The target is an SsgA family sporulation/cell division regulator from Streptomyces bauhiniae.

Target sequence: MHADRRTDEEEMPWPEGDILLDLTISLIVSGSRPMPLPARFIFDPRFPLAVVLEMPQADGSANRWSFGRDLLQAGLLRPSGEGDVRIWPPCRCSGRPHARILLRDAFASALLDVPVQPLWQWLQHTWRVVPRQEEARWSDRHITIEKLLSDS

Starting minibinder: MSDREAYRRAIQQLIDRLEAGEELSQLAIFIVLVQVPSKGYRKKIAKEAFKGGSREEQKARLRALLAE

Co-folded model of the target and the binder:
Amino acid sequence: MHADRRTDEEEMPWPEGDILLDLTISLIVSGSRPMPLPARFIFDPRFPLAVVLEMPQADGSANRWSFGRDLLQAGLLRPSGEGDVRIWPPCRCSGRPHARILLRDAFASALLDVPVQPLWQWLQHTWRVVPRQEEARWSDRHITIEKLLSDS
Amino acid sequence: MSDREAYRRAIQQLIDRLEAGEELSQLAIFIVLVQVPSKGYRKKIAKEAFKGGSREEQKARLRALLAE
Repeated sequence: MHADRRTDEEEMPWPEGDILLDLTISLIVSGSRPMPLPARFIFDPRFPLAVVLEMPQADGSANRWSFGRDLLQAGLLRPSGEGDVRIWPPCRCSGRPHARILLRDAFASALLDVPVQPLWQWLQHTWRVVPRQEEARWSDRHITIEKLLSDS
Repeated sequence: MSDREAYRRAIQQLIDRLEAGEELSQLAIFIVLVQVPSKGYRKKIAKEAFKGGSREEQKARLRALLAE
């Protein structure tokens, strides 16, 4: 337990922006080579329960998927998730250092092959910025304030 | 496969989804278009795929692209 006066009662000096990972991932396609594409993982310390995966769309917009930070942590260690987002760690039998992420909506699914080492390193950085023990404290404070100021 | 063949296949995949009663969700369009190597062809399909209108109007526009 760390009651640091800087973290408990002041306006937190949040980073000015999101914590980002940019990398090349692959779309797994039946009967062909994996298709490389750019992707961005996004963590906003103000909403520490979630991460966002963003992939560019051909019209200049972005395909964005929000899911639990805990889901990503668990999925990088053992098969995890249900429904719209499922995650598997690298297969030890294959020796490939890539995790798999399945994204699904009502009409389509995409299986993504993601380099595990940079993703894991980025995710551990997010835990250093907002540790698990502090999620509820930061989330509750920021949700209340931000709801009144942004989307309410 | 040539760029033109990939372009035509992508258009047909979108038509097939519409014929099956599916809607062209952002993920569905994304999956189809990442498989088109040509930027110009991707933009051409996206322009028609993201236009509003009924399902029949979407299919008609996509079929017109195939006829070009």

Every structure and binding effect here is computed rather than measured, so take each as a prediction.

## Design 1

We begin with three binder edits: Arg17 to Ser, Glu23 to Trp and Ile29 to Val. Arg17, in helix 1, hydrogen-bonds to the backbone of target Phe107, and loop residue Glu23 rests against that phenylalanine. Ile29, in helix 2, grazes target Gln57.

This design is predicted to bind worse, so the starting design remains the current lead. The model cannot place the variant reliably, and we cannot separate the three effects.

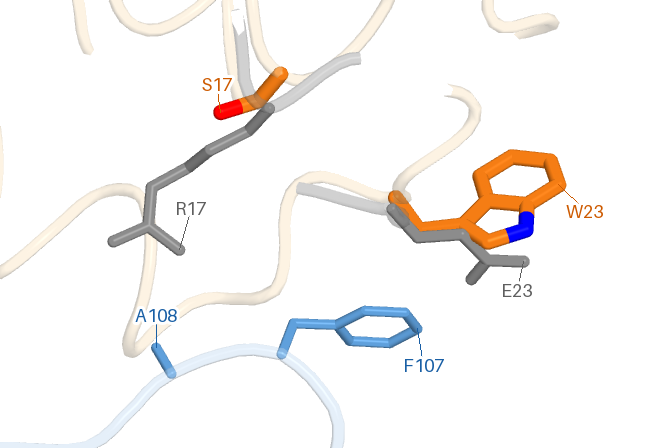
Binder Glu23 to Trp and Arg17 to Ser near target Phe107 and Ala108, with old side chains gray, new ones orange and target residues blue. These views use one predicted model apiece and draw its polar contacts as dashes; only those that persist from model to model count as bonds in the text.

## Design 2

Next come Glu22 to Leu, Ser25 to Arg and Gln26 to Tyr, where the binder's loop enters helix 2. Glu22 touches target Phe107, Ser25 hydrogen-bonds to target Asp105, and Gln26 hydrogen-bonds to target Gln57 and Asn63.

We get a far poorer predicted binder and discard it. No dependable arrangement emerges, perhaps because larger side chains crowd those hydrogen bonds.

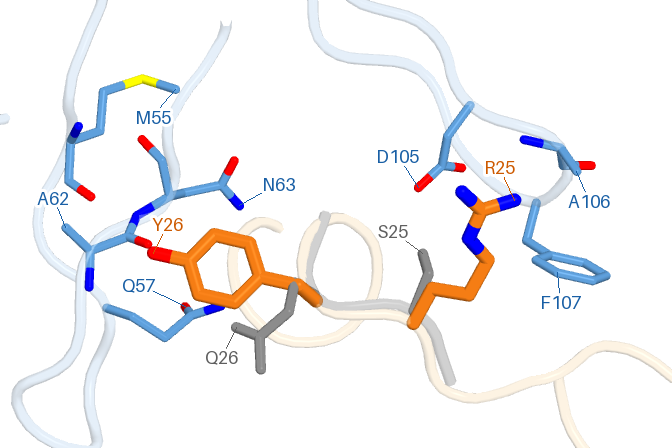
Binder Gln26 to Tyr and Ser25 to Arg, overlaid on the earlier pose near target Gln57, Asn63 and Asp105.

## Design 3

Now take Ile31 to Met. This helix 2 isoleucine lies against target Ser109 and Ala110.

By the model, the variant is less likely to bind, and Ile31 stays. Its placement is uncertain, but a flexible methionine may fit this strand less snugly than a branched isoleucine.

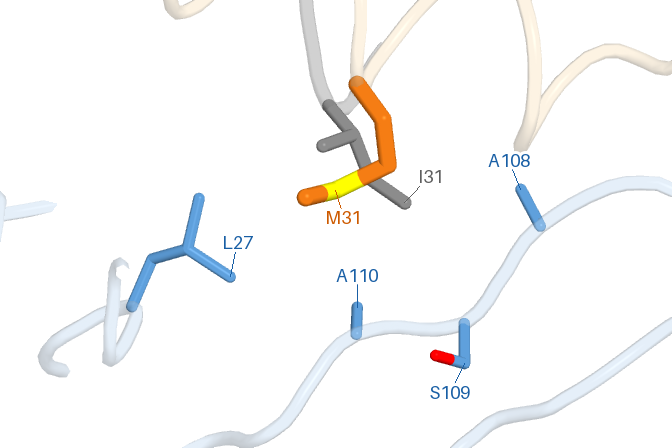
Binder Ile31 to Met beside target Ser109 and Ala110.

## Design 4

Here we have Asp3 to Glu, Ala10 to Val and Val34 to Ala. The first two sit in helix 1 without lasting target contacts, while Val34, in helix 2, meets the target's Leu27.

The result is inferior by the score, and the current lead stands. The model finds no convincing complex. Trimming a hydrophobic contact at position 34 is a plausible cause, though that edit is never tested alone.

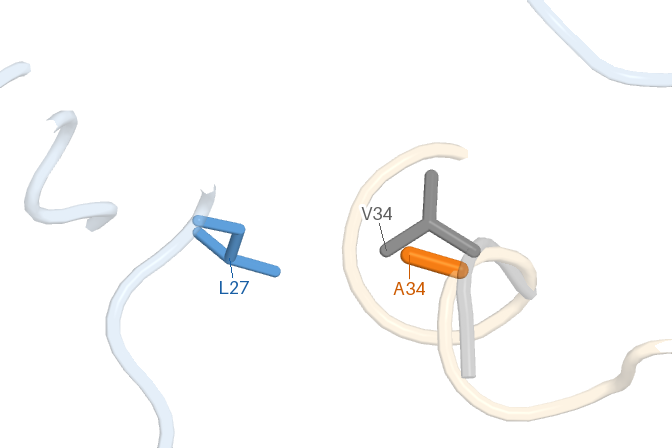
Binder Val34 to Ala, overlaid on the earlier pose beside target Leu27.

## Design 5

Consider Gln26 to Lys. At the start of helix 2, this glutamine makes backbone hydrogen bonds with target Gln57 and Asn63, and its side chain also bonds to Gln57.

The modelled interface improves, making this the current lead. Lys26 keeps the backbone bonds and trades the side-chain bond for one to the backbone of target Ala62. Binder Phe30 also gains contact with target Asn63. Lysine's long reach probably helps it offer an amine to a backbone carbonyl.

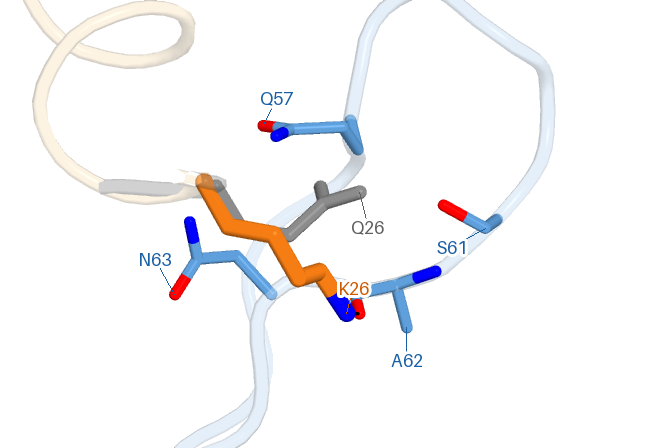
Binder Gln26 to Lys among target Gln57, Ala62 and Asn63.

## Design 6

This design combines Leu27 to Ala, Ala46 to Lys and Phe50 to Tyr. The binder's Leu27, in helix 2, nestles among target Trp65, Arg104, Asp105, Ala108 and Ser109. In helix 3, Ala46 touches target Ala58 and Asp59, and Phe50 touches target Gln57 and Asp59.

It is predicted to bind far worse, and we keep none of it. With no trustworthy pose to inspect, we can only suspect that alanine leaves the leucine's pocket underfilled.

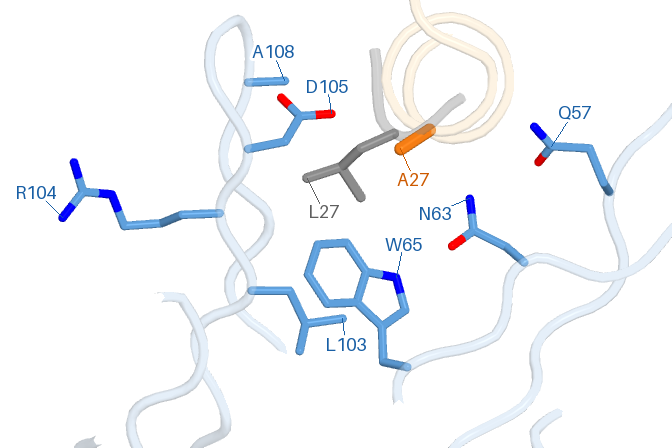
Binder Leu27 to Ala, overlaid on the earlier pose near target Trp65, Arg104, Asp105 and Ala108.

## Design 7

Back in the binder's loop, the edit is Ser25 to Thr. The serine hydrogen-bonds to target Asp105.

This is a better predicted binder and becomes the current lead. Thr25 retains the bond while nestling against target Asp105 and Phe107. The likely benefit is its extra methyl group, which adds contact without sacrificing the hydroxyl.

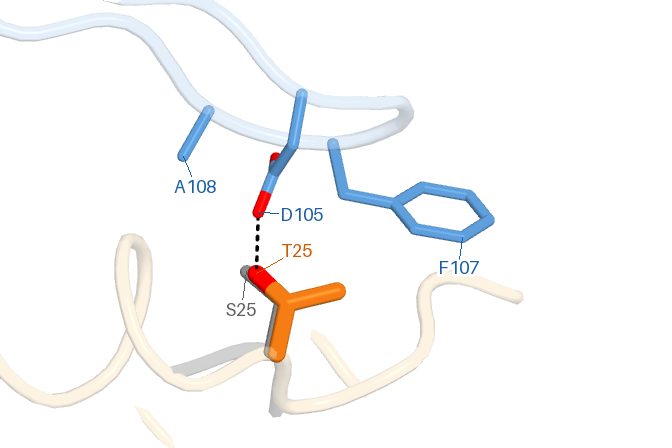
Binder Ser25 to Thr beside target Asp105 and Phe107.

## Design 8

Two helix 2 edits arrive together, Ala28 to Thr and Leu33 to Thr. Ala28 just brushes target Ala108, and Leu33 leans on target Ala58.

The pair is superior by the score, so both join the current lead. Thr28 skims target Phe107 and Ala108, while Thr33 only just reaches Ala58. Binder Phe30 loses contact with target Gln57, as does binder Ile31 with target Ala110. These contacts do not explain the gain.

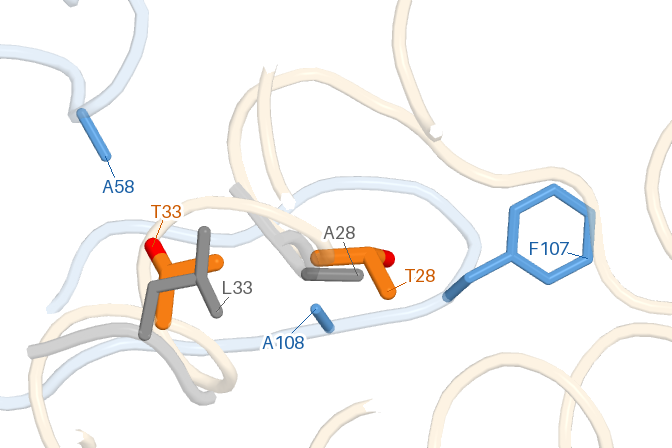
Binder Ala28 to Thr and Leu33 to Thr near target Ala58, Phe107 and Ala108.

## Design 9

Now we have Leu27 to Asn, Phe30 to Ile and Lys47 to His. Binder Leu27 occupies the pocket by target Trp65, Phe30 in helix 2 presses against target Leu37 and Met55, and Lys47 in helix 3 grazes target Asp59.

The model makes this design far less likely to bind, and we drop it. It has no reliable placement. A polar residue at 27 and a missing ring at 30 could each undermine hydrophobic packing.

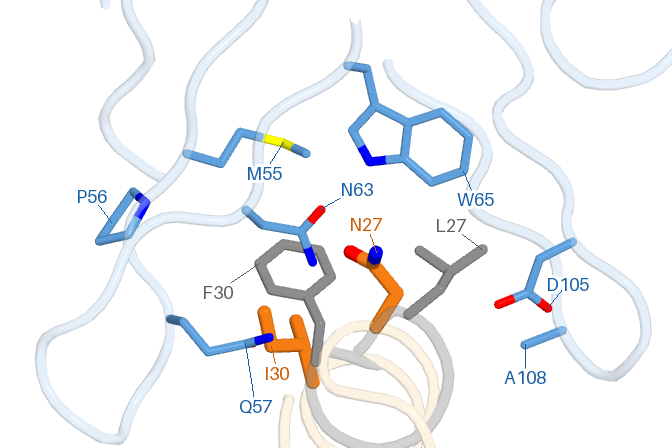
Binder Leu27 to Asn and Phe30 to Ile, overlaid on the earlier pose near target Met55, Trp65 and Asp105.

## Design 10

What about Phe30 to Trp with Thr33 to Ile? Binder Phe30 meets target Leu37 and Met55, and Thr33 lightly touches target Ala58.

The modelled interface deteriorates sharply, so neither edit stays. Yet contacts multiply. Trp30 keeps its partners, adds target Leu27, Gln57 and Asn63, and hydrogen-bonds to the backbone of target Pro56, while Ile33 settles against Ala58. The larger ring may strain the fit, but the contacts themselves do not account for the loss.

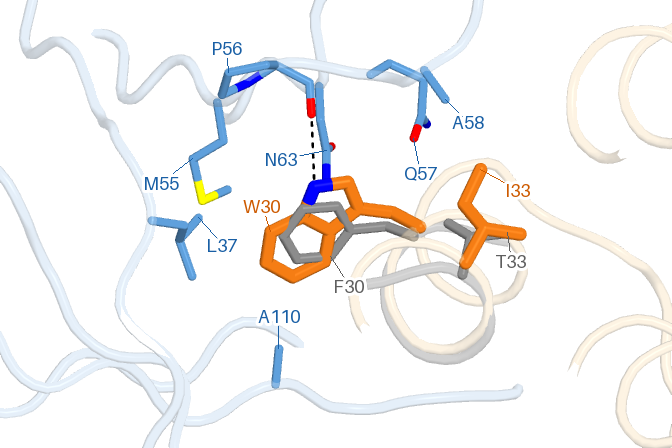
Binder Phe30 to Trp and Thr33 to Ile near target Leu37, Met55, Pro56 and Ala58.

## Design 11

We return to helix 1 for Arg17 to Lys. The arginine hydrogen-bonds to the backbone of target Phe107.

Predicted binding is about the same, and the current lead keeps Arg17. Lys17 has no persistent target contact, and binder Thr25 slips off Phe107, while binder Ile31 regains target Ala110. The arginine's bond therefore seems dispensable.

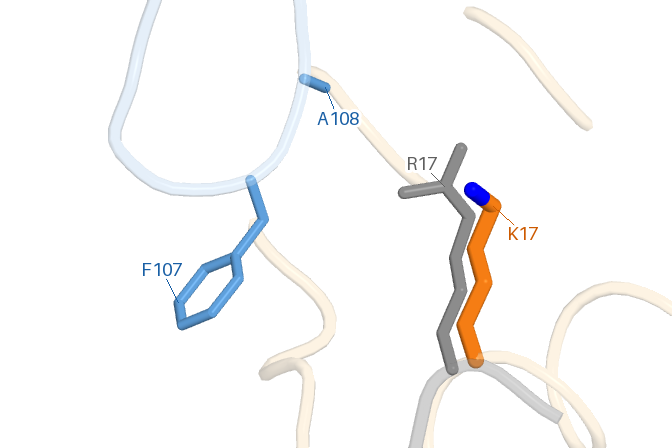
Binder Arg17 to Lys near target Phe107 and Ala108.

## Design 12

The edits here are Ser2 to Thr, Glu22 to Lys and Glu23 to Gln. Ser2, near the binder's N-terminus, has no stable target contact, and both loop glutamates lie against target Phe107.

This design is predicted to bind better and becomes the current lead. Lys22 and Gln23 still touch Phe107, while binder Ile31 and Thr33 close onto target Ala110 and Ala58, respectively. Removing negative charge from a loop near target Asp105 may help, though no edit earns the credit alone.

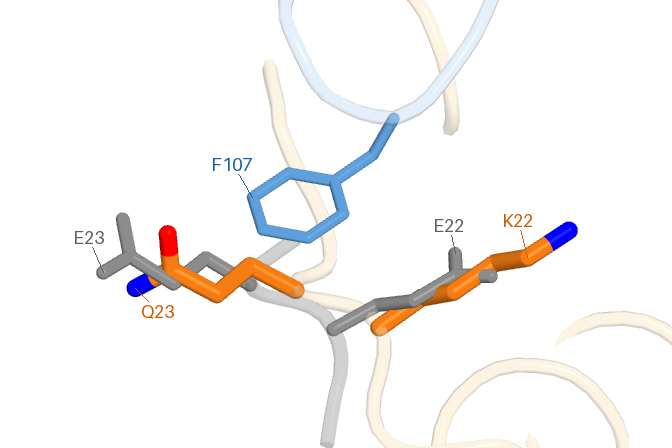
Binder Glu22 to Lys and Glu23 to Gln beside target Phe107.

## Design 13

Next is Ile29 to His. This helix 2 isoleucine makes only glancing contact with target Gln57.

The variant is far inferior by the score, so Ile29 remains. His29 also just skims Gln57, and binder Lys26 gains contact there, but binder Phe50 loses target Gln57 and Asp59. Perhaps the hydrophobic isoleucine helps position helix 3 within the binder.

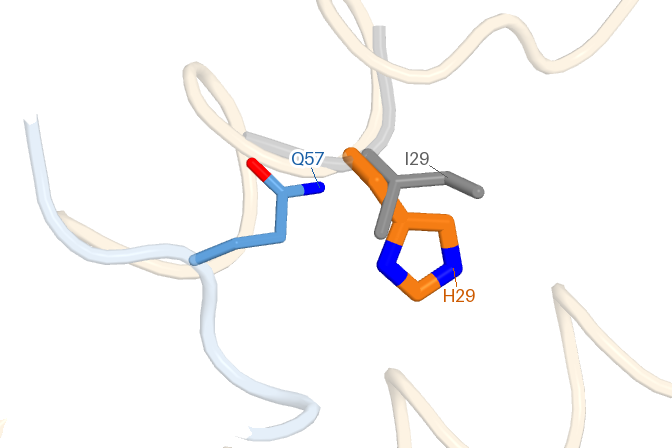
Binder Ile29 to His beside target Gln57.

## Design 14

Now pair Gln23 to Glu with Phe50 to Ala. Binder Gln23 touches target Phe107, and Phe50 lies across target Gln57 and Asp59.

The modelled interface comes out roughly level, and we keep the current lead. Glu23 still meets Phe107, while Ala50 scarcely reaches Asp59. Binder Lys26, Gln35 and Lys47 gain contacts with target Gln57, Met35 and Asp59, respectively, which may compensate. This suggests that losing Phe50's contacts does not fully explain the previous design.

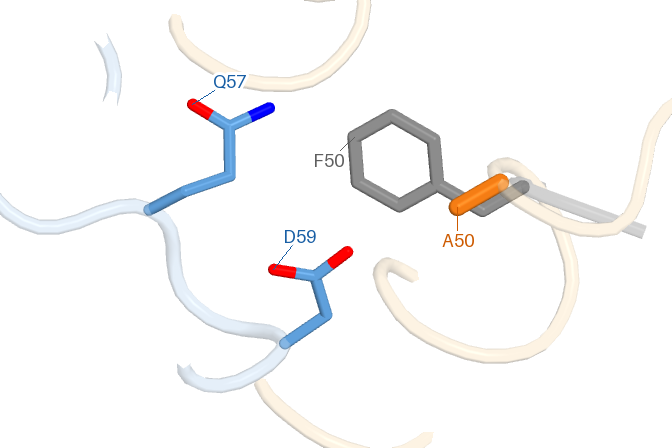
Binder Phe50 to Ala near target Gln57 and Asp59.

## Design 15

This design carries Lys22 to Glu, Gln23 to Glu and Phe30 to Leu. The two loop residues touch target Phe107, and Phe30 contacts target Leu37 and Met55.

It is a much poorer predicted binder and is set aside. All three positions keep those partners, though binder Thr33 loses target Ala58. The restored negative charge, the lost ring or both could be responsible.

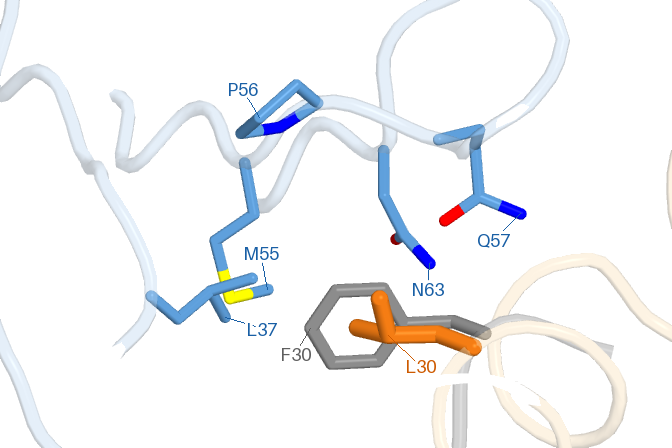
Binder Phe30 to Leu near target Leu37 and Met55.

## Design 16

Take Phe30 to Leu by itself, again replacing the ring that meets target Leu37 and Met55.

It is predicted to bind far worse, so Phe30 stays. This edit alone is thus enough for a large loss. Leu30 touches the same partners and binder Thr33 again loses target Ala58, though binder Leu27 and Val34 gain contacts. Since the designs carrying Ile or Trp here also fare badly, this patch probably favors phenylalanine's particular size and flat shape.

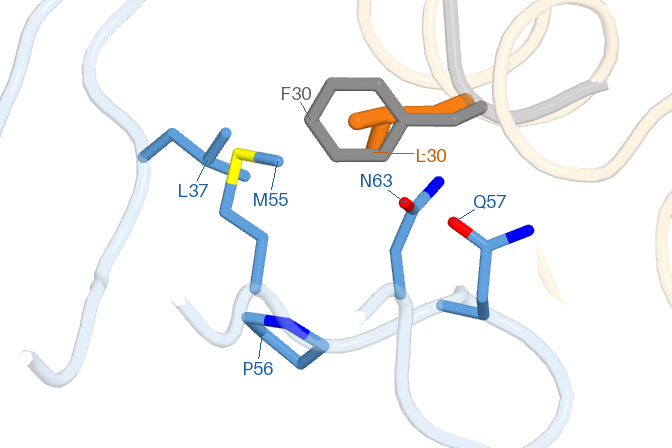
Binder Phe30 to Leu among target Leu37, Met55, Gln57 and Asn63.

## What this target wants

The best overall is design 12, which is predicted to bind far better than the start and has a confidently modelled interface. It carries Ser2 to Thr, Glu22 to Lys, Glu23 to Gln, Ser25 to Thr, Gln26 to Lys, Ala28 to Thr and Leu33 to Thr.

Final sequence: MTDREAYRRAIQQLIDRLEAGKQLTKLTIFIVTVQVPSKGYRKKIAKEAFKGGSREEQKARLRALLAE

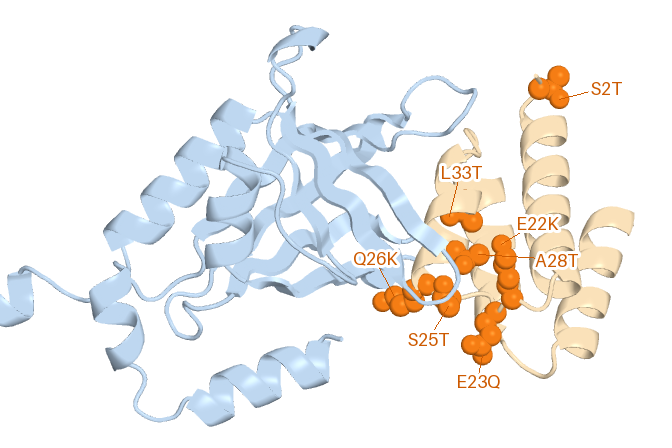
The final complex, with the target pale blue, the binder pale orange and side chains that differ from the start as orange spheres.

The predictions favor an interface carried by the binder's helix 2 and the loop before it. They favor Phe30 against target Leu37 and Met55, a branched Ile31 by target Ala110 and, judging only from combined edits, a hydrophobic Leu27 beside target Trp65. The clearest gains come from Thr25, offering a hydroxyl and a methyl to target Asp105, and Lys26, reaching the backbone of target Ala62. A less acidic loop near target Phe107 and threonines at binder positions 28 and 33 have support only from grouped edits.

Binder Arg17 and Phe50 look more negotiable. The predictions argue against replacing Phe30, shrinking binder Leu27 or making it polar, and placing Met at 31 or His at 29. On this target they appear to reward a side chain's fit more than how many residues it touches.